# Minibinder replacements against a DUF1569 protein

The target is a bacterial DUF1569 domain-containing protein.

Target sequence: MRESVFDDGVREGIQRRIARLGPDAQRQFGRMDARQMVCHLADQLRVALGEIAAQPMPGPWMMRHTPVKQFVIDVMPWPKGRVQGPPEAFTTVPAEWARDVATLRDLLERFASHAGDHRWAPHPIFGEMTGPLWGRLTRRHFDHHLKQFGV

Starting binder: MLTKKQEKKLGKILAKMLLAAIEIIKKIEDGSLEGDDVDESLLTPENKKKYKKAKKKYFKFIDELFEEQKQ

This is the structural model for those sequences.
């Protein structure tokens, strides 16, 4: 089984990395600052939970279907700082650091509490999603942005 | 946003990468191998060349797309 945020150990490791993050952390690639990145991760979780409705985005149709979908999500190298996500995942504006971080940490735990759910929100690029696939995608997404800030 | 032409080009690049590394990708998906990436040392010499060529095209495509979006 590929690593997923639904695994407690994986999620605990992610939470420890978040705890090392400061509001003035130096980005190593991309355009977001740390405050924007925290809000972006929270919005992505809200999309996954169905709390933000994200519109379908244009893309190769095979990215919505096995085996290309799983390949892109699980294996394909993610370009550093070169690809933008759906605009809905960039909605929340930074407010207060400690509050924004606490919100992100709580959202990650709440997302993980849904691991057994039968129905899941579609992804704007990848279309229909299962829980396991969302969990693995979320792990890679967090890893990507945490690396963006050296943690 | 991708144009229809760009969607088709990206799809072809992804298909070539997938086909060149399909046996390794299957093992990553079923958990037989660890990692978030294809270990190219596990590919045959022929498939390694194909995978590397397609991967280079992928990053070139992404670079060109990024330059197009800089206005």
């Amino acid at each position: 089984m590929r690593e997923s945020v639904f695994d407690d150990g994986v999620r605990e490791g992610i939470q420890r990395r978040i705890a090392r993050l400061g509001p003035d952390a130096q980005r190593q690639f991309g355009r977001m600052d740390a405050r924007q990145m925290v809000c972006h991760l929270a919005d992505q979780l809200r999309v996954a939970l169905g709390e933000i409705a994200a519109q379908p985005m244009p893309g190769p149709w095979m990215m919505r279907h096995t085996p290309v979908k799983q390949f892109v999500i699980d294996v394909m190298p993610w370009p550093k700082g070169r690809v933008q996500g759906p605009p809905e995942a960039f909605t929340t504006v930074p407010a207060e650091w400690a509050r924004d971080v606490a919100t992100l940490r709580d959202l990650l735990e709440r997302f993980a509490s849904h691991a057994g759910d039968h129905r899941w929100a579609p992804h704007p690029i990848f279309g229909e999603m299962t829980g396991p696939l969302w969990g693995r995608l979320t792990r890679r997404h967090f890893d990507h942005h945490l690396k963006q800030f050296g943690v | 946003m991708l144009t229809k032409k760009q969607e088709k080009k990206l799809g072809k690049i992804l298909a070539k990468m997938l086909l060149a590394a399909i046996e390794i990708i299957k093992k990553i998906e079923d958990g037989s191998l660890e990692g978030d990436d294809v270990d190219e040392s596990l590919l045959t010499p022929e498939n390694k060349k194909k995978y590397k060529k397609a991967k280079k095209k992928y990053f070139k495509f992404i670079d060109e797309l990024f330059e197009e979006q800089k206005q």

All structures and binding effects described here are predicted by computer, not measured at the bench.

## Met17Leu/Phe66Met

What does Met17Leu/Phe66Met, one replacement in each binder helix, do? Binding is expected to match the starting design, which remains the reference. Leu17 keeps methionine's hydrophobic contacts with the target's Phe71 and Met76. Position 66 still lies against the target's Arg82, trading Arg31 for Gln84.

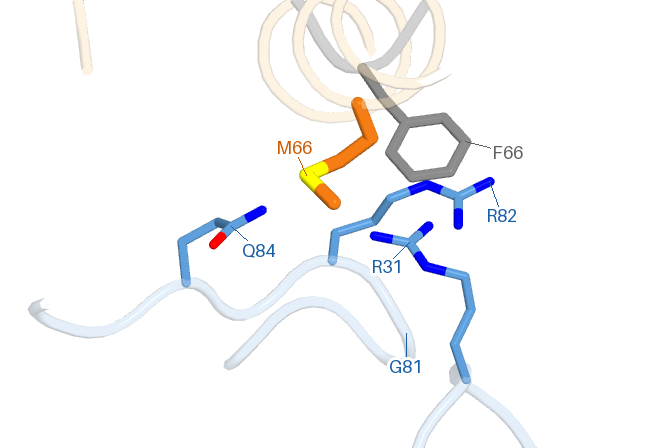
Phe66Met near the target's Arg31, Arg82 and Gln84, with the old side chain gray, the new one orange and target residues blue. In every panel, a dashed line is a polar contact in that particular model; the discussion ignores those that don't recur across predictions.

## Leu14Tyr/Glu29Asp

How does Leu14Tyr/Glu29Asp, in the first helix, fare? This mutant is expected to be a weaker binder and is dropped. In the reference, Leu14 sits among the target's Met63, Val68, Val72 and Met76, and Glu29 is near its Asp74. The mutant cannot be placed reliably, so crowding of that greasy patch by tyrosine's bulky, polar-tipped ring is only a guess.

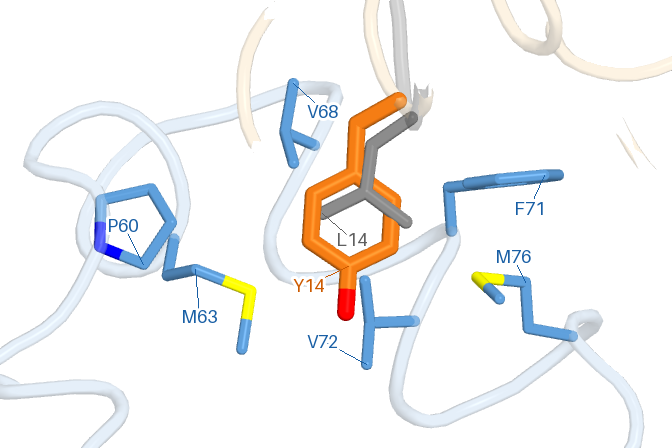
Leu14Tyr with the target's Met63, Val68, Val72 and Met76.

## Glu7Asp/Glu29Arg

What follows from Glu7Asp/Glu29Arg, in the same helix? A weaker binder is expected, and the reference stands. Glu7 hydrogen-bonds to the backbone of the target's Gly59, which a shorter aspartate might not reach. Arg29 would remove a like-charge pairing with the target's Asp74, but with no trustworthy model of the complex, neither replacement can be singled out.

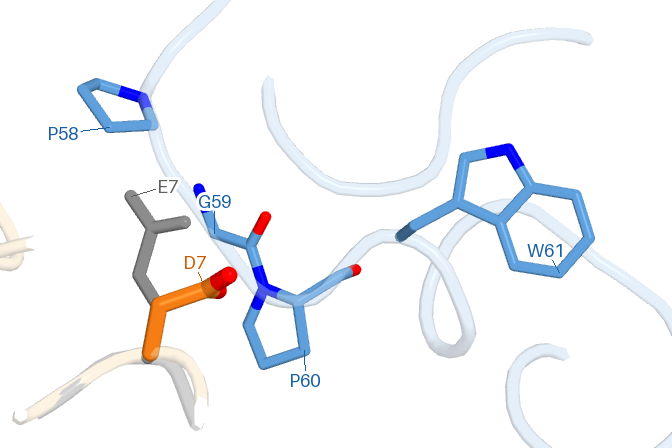
Glu7Asp beside the target's Pro58 and Gly59.

## Ile62Thr/Phe66Leu

Does Ile62Thr/Phe66Leu, in the second helix, alter binding? The mutant is expected to bind about as well as the reference and is not kept. Thr62 retains the target's Pro79 and Val83 but loses Arg82. Leu66 gives up the target's Arg31 and Arg82 and only grazes Gly81, suggesting that these contacts contribute little here.

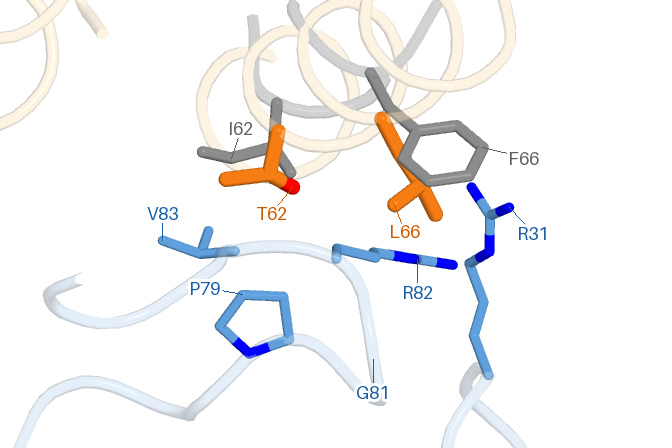
Ile62Thr and Phe66Leu with the target's Arg31, Pro79, Arg82 and Val83.

## Leu33Ile

What about Leu33Ile, in the loop between the helices? Predicted binding holds level, so Leu33 stays. Neither isomer touches the target consistently, although the binder's Tyr58 loses contact with the target's Pro79.

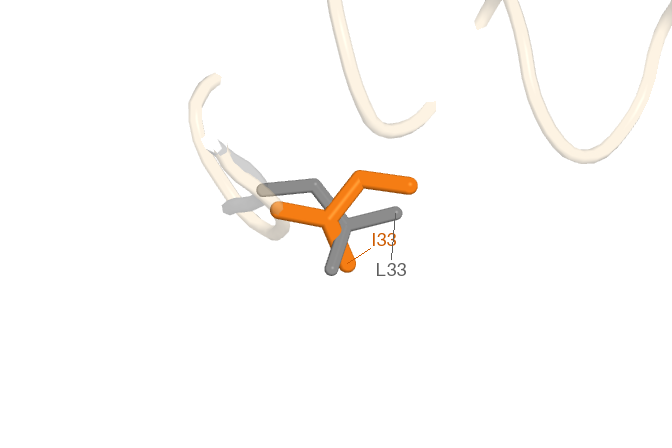
Leu33Ile, with no target residue close enough to draw.

## Glu29Asp/Asp36Phe

How does Glu29Asp/Asp36Phe compare? It is expected to be neither a stronger nor a weaker binder, and is set aside. Asp29 withdraws from the target's Asp74. In the loop, Asp36's salt bridges to the target's Arg2 and Arg139 give way to phenylalanine resting against Asp74, Arg139 and Arg140, perhaps an even trade. Tolerance of Asp29 here points toward Tyr14 as the earlier problem, without proving it.

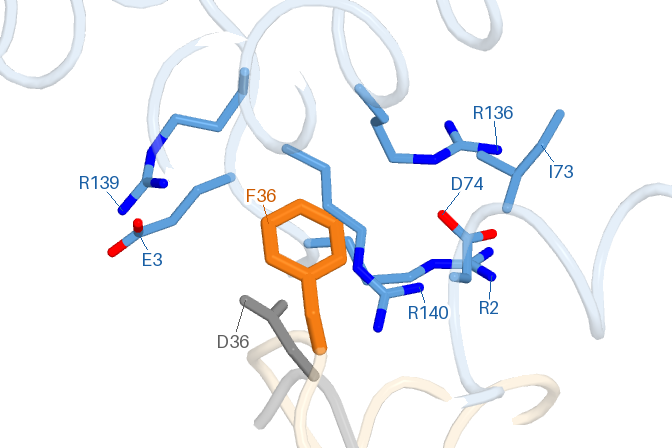
Asp36Phe near the target's Arg2, Asp74, Arg139 and Arg140.

## Ile25Leu

Does Ile25Leu, in the first helix, matter? No real change in binding is expected, and the reference is retained. Leucine keeps the target's Phe71 and adds Val75, while the backbone of the binder's Gly35 loses a hydrogen bond to the target's Arg2. The two similarly sized hydrophobic side chains seem interchangeable.

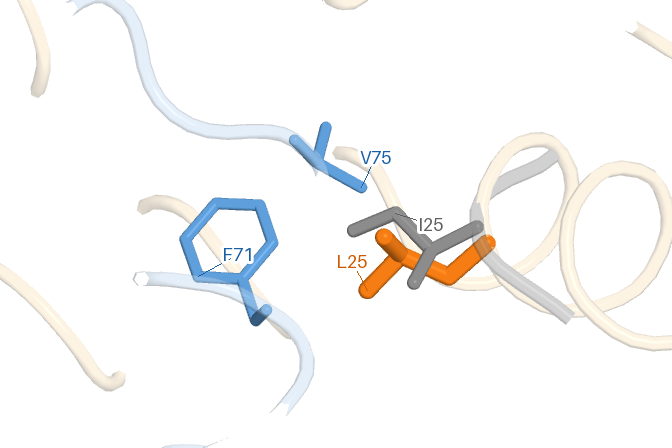
Ile25Leu beside the target's Phe71 and Val75.

## Tyr58Arg

What happens with Tyr58Arg, in the second helix? The expectation is a weaker binder, so Tyr58 stays. Its ring lies against the target's Met76 and Pro79, whereas the mutant's position on the target is uncertain. A flexible, charged arginine probably suits this nonpolar surface poorly.

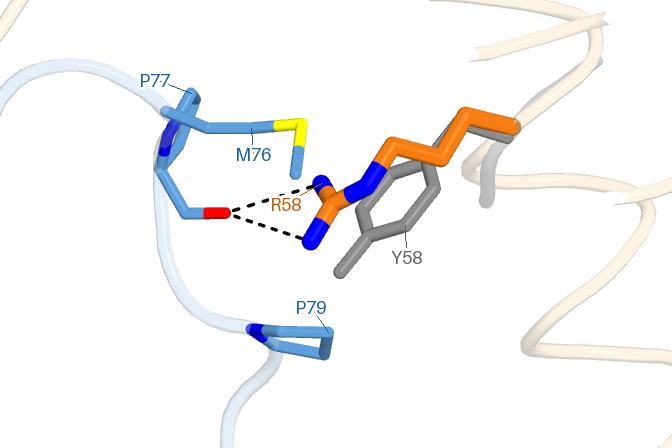
Tyr58Arg with the target's Met76, Pro77 and Pro79.

## Glu29Val

What is the effect of Glu29Val, late in the first helix? The mutant is expected to bind much like the reference and is not adopted. Valine removes the negative charge beside the target's Asp74, touches its Gln70 and makes a backbone hydrogen bond to its Arg2. The like-charge pairing apparently costs little.

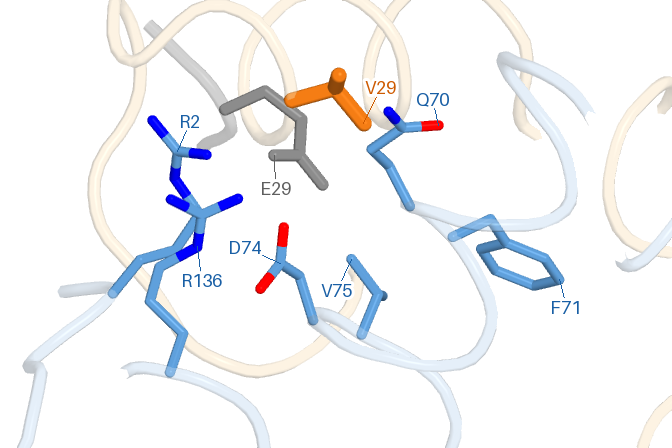
Glu29Val near the target's Arg2, Gln70 and Asp74.

## Leu18Ala/Phe66Tyr

How does Leu18Ala/Phe66Tyr perform? It is expected to be a far stronger binder and becomes the reference. Ala18 still touches the target's Pro67, Val68 and Phe71, while Tyr66 keeps Arg82 and loses Arg31. Along the first helix, the binder's Ala21, Ile24 and Ile28 newly meet the target's Phe71, Val75 and Asp74, respectively. A smaller residue at 18 may let the helix settle closer, but the replacements come together, so neither can take the credit.

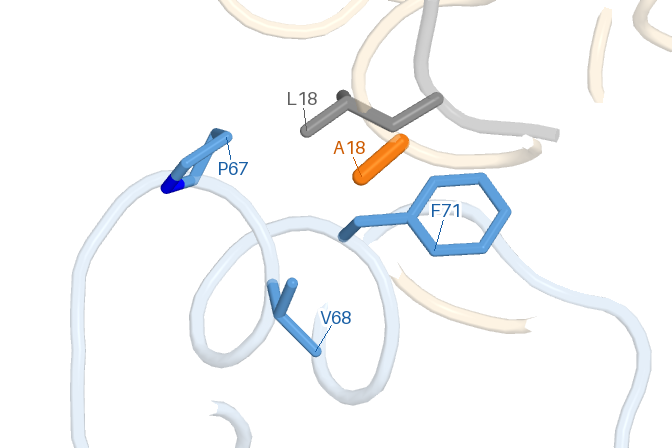
Leu18Ala against the target's Pro67, Val68 and Phe71.

## Ile25Thr

What does Ile25Thr do on this background? A stronger binder is expected, and the mutant takes over as the reference. Position 25 shifts from the target's Phe71 to its polar Gln70. The binder's Glu29 gains a salt bridge to the target's Arg136, though it also approaches Asp74 again. Since leucine made no difference earlier, threonine's smaller size or polarity may be what suits this site.

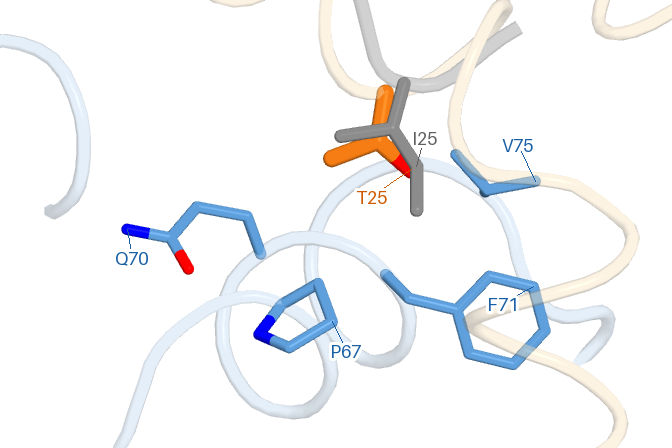
Ile25Thr with the target's Gln70, Phe71 and Val75.

## Ile24Val/Phe59Met

How does Ile24Val/Phe59Met, which alters both helices, fare? This one is expected to be a weaker binder and is discarded. Val24 no longer reaches the target's Val75, and Met59 loses the contacts that phenylalanine makes with its Pro77 and Pro79. Aromatic rings stack well on prolines, so that loss may matter, but the binder's Glu29 also loses its salt bridge to the target's Arg136.

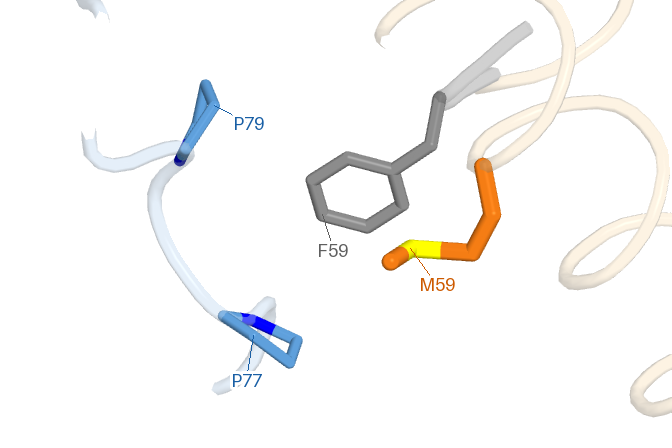
Phe59Met beside the target's Pro77 and Pro79.

## Met17Ala/Ala21Arg

What comes of Met17Ala/Ala21Arg, one turn apart on the first helix? A far weaker binder is expected, leaving the reference in place. Ala17 keeps the target's Phe71 but loses Met76, as does the binder's Leu14. Arg21 brings a long, charged side chain against the target's Phe71 and Val75. Thinner packing, a charge on a hydrophobic surface, or both could be responsible.

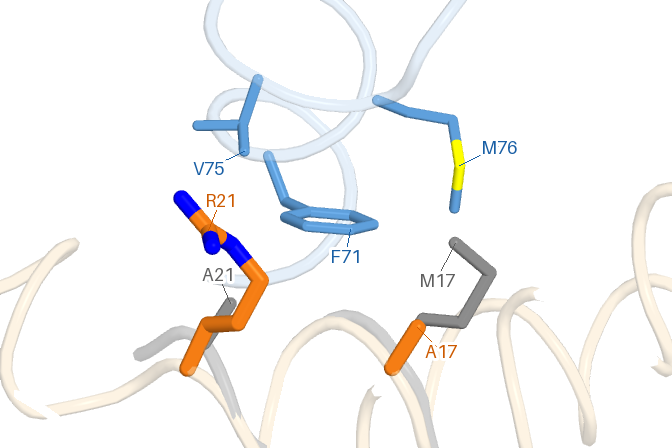
Met17Ala and Ala21Arg with the target's Phe71, Val75 and Met76.

## Gly11Ala/Asp36Lys

Does Gly11Ala/Asp36Lys shift binding? The mutant is expected to be a weaker binder and is not carried forward. In the first helix, Ala11 presses on the target's Pro60 and Met62, which glycine only brushes. Lys36 loses aspartate's backbone hydrogen bond to the target's Arg2 and finds no lasting partner. Nearby target arginines may repel it, though the added methyl at 11 could also be at fault.

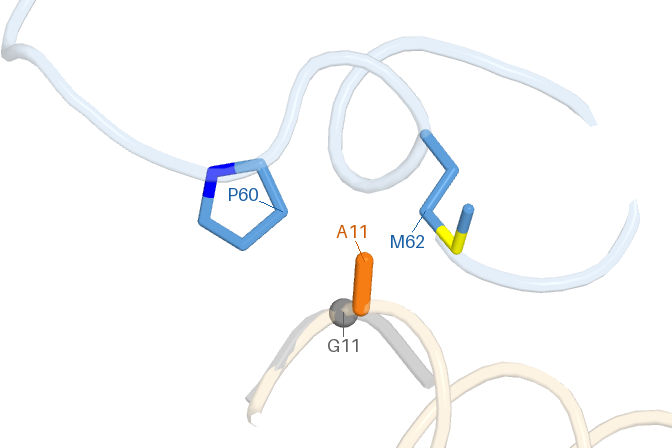
Gly11Ala next to the target's Pro60 and Met62.

## Ile28Met/Tyr58Trp

How does Ile28Met/Tyr58Trp compare? It is expected to be a much weaker binder, and both replacements are dropped. Met28 keeps the target's Arg2 and trades Asp74 for Val75, which the binder's Ile24 loses. Trp58 touches the target's Met76 and Pro79 just as tyrosine does. These modest changes do not explain so large a decline.

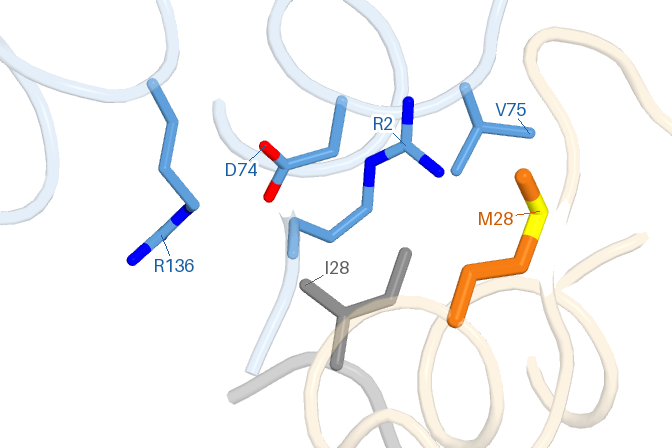
Ile28Met near the target's Arg2, Asp74 and Val75.

## Met1Lys/Ile28Val

What results from Met1Lys/Ile28Val? The mutant is expected to be a stronger binder and is the new reference. At the binder's tip, Lys1 only skims the target's Pro58, which methionine rests against. Val28 leaves the target's Arg2 and touches Asp74 and Val75, while the binder's Asp36 gains backbone hydrogen bonds with the target's Asp74 and Arg140. The shorter valine may make room for the loop, but its effect cannot be separated from that of Lys1.

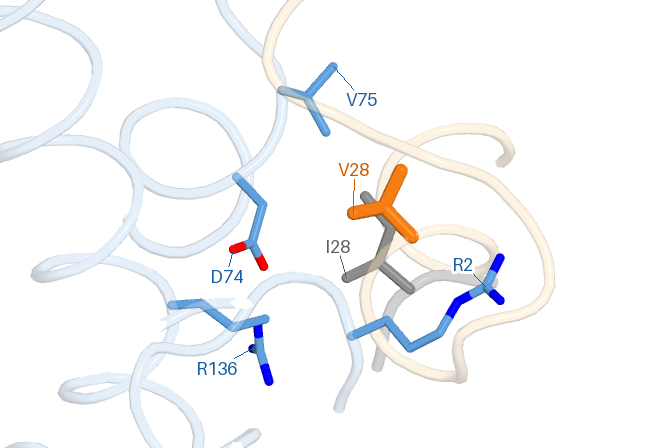
Ile28Val with the target's Arg2, Asp74 and Val75.

## Leu19Met/Val38Ile

What does Leu19Met/Val38Ile change? Expected binding is essentially the same, so the reference holds. Either residue at 19 scarcely reaches the target's Pro67. In the loop, Ile38 keeps the target's Val75 and adds a backbone hydrogen bond to it, but the binder's Phe59 loses the target's Pro77, so gains and losses may cancel.

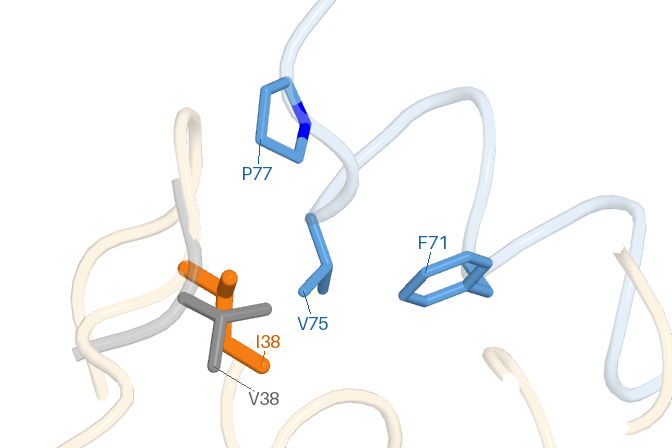
Val38Ile beside the target's Val75 and Pro77.

## Ala15Leu

How does Ala15Leu, in the first helix, fare? It is expected to be a comparable binder and is not kept. Alanine just grazes the target's Val68, whereas leucine lies against both Pro67 and Val68. More contact evidently need not improve the prediction.

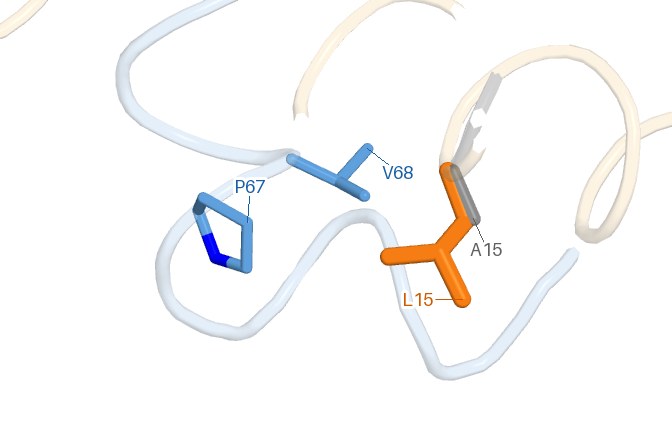
Ala15Leu with the target's Pro67 and Val68.

## What the predictions favor

The best design carries Met1Lys/Leu18Ala/Ile25Thr/Ile28Val/Phe66Tyr. Its interface is modelled with confidence, and it is expected to be a far stronger binder than the start.

Final binder: KLTKKQEKKLGKILAKMALAAIEITKKVEDGSLEGDDVDESLLTPENKKKYKKAKKKYFKFIDELYEEQKQ

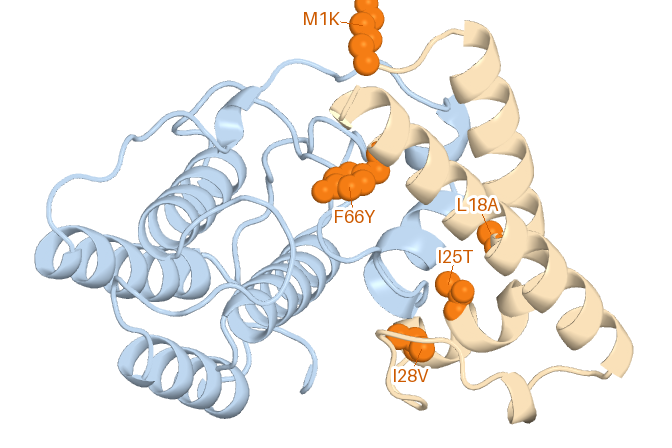
The final complex, with the target pale blue, the binder pale orange and side chains that differ from the start as orange spheres.

The predictions favor a first helix that covers the target's hydrophobic Met63, Pro67, Val68, Phe71, Val75 and Met76. This calls for medium-sized nonpolar side chains at binder positions 14 and 17, and small ones nearby: alanine at 18 and 21, threonine at 25 and valine at 28. Of these, only Thr25 shows a benefit on its own.

On the second helix, they favor the aromatic Tyr58 and Phe59 against the target's Met76, Pro77 and Pro79, with nonpolar Ile62 and acidic Asp63 meeting its Arg82. Position 66 appears more permissive. The binder's Glu7 reaches the target's Gly59 backbone, and its Asp36 pairs with the target's Arg139 and Arg140, although an acid at 36 is not essential in the starting background.

Arginine at binder position 58 is the clearest thing to avoid. Mutants with positive charge at 21, 29 or 36, or extra bulk at 14 or 58, are also predicted to bind more weakly, though each carries a second replacement that may share the blame.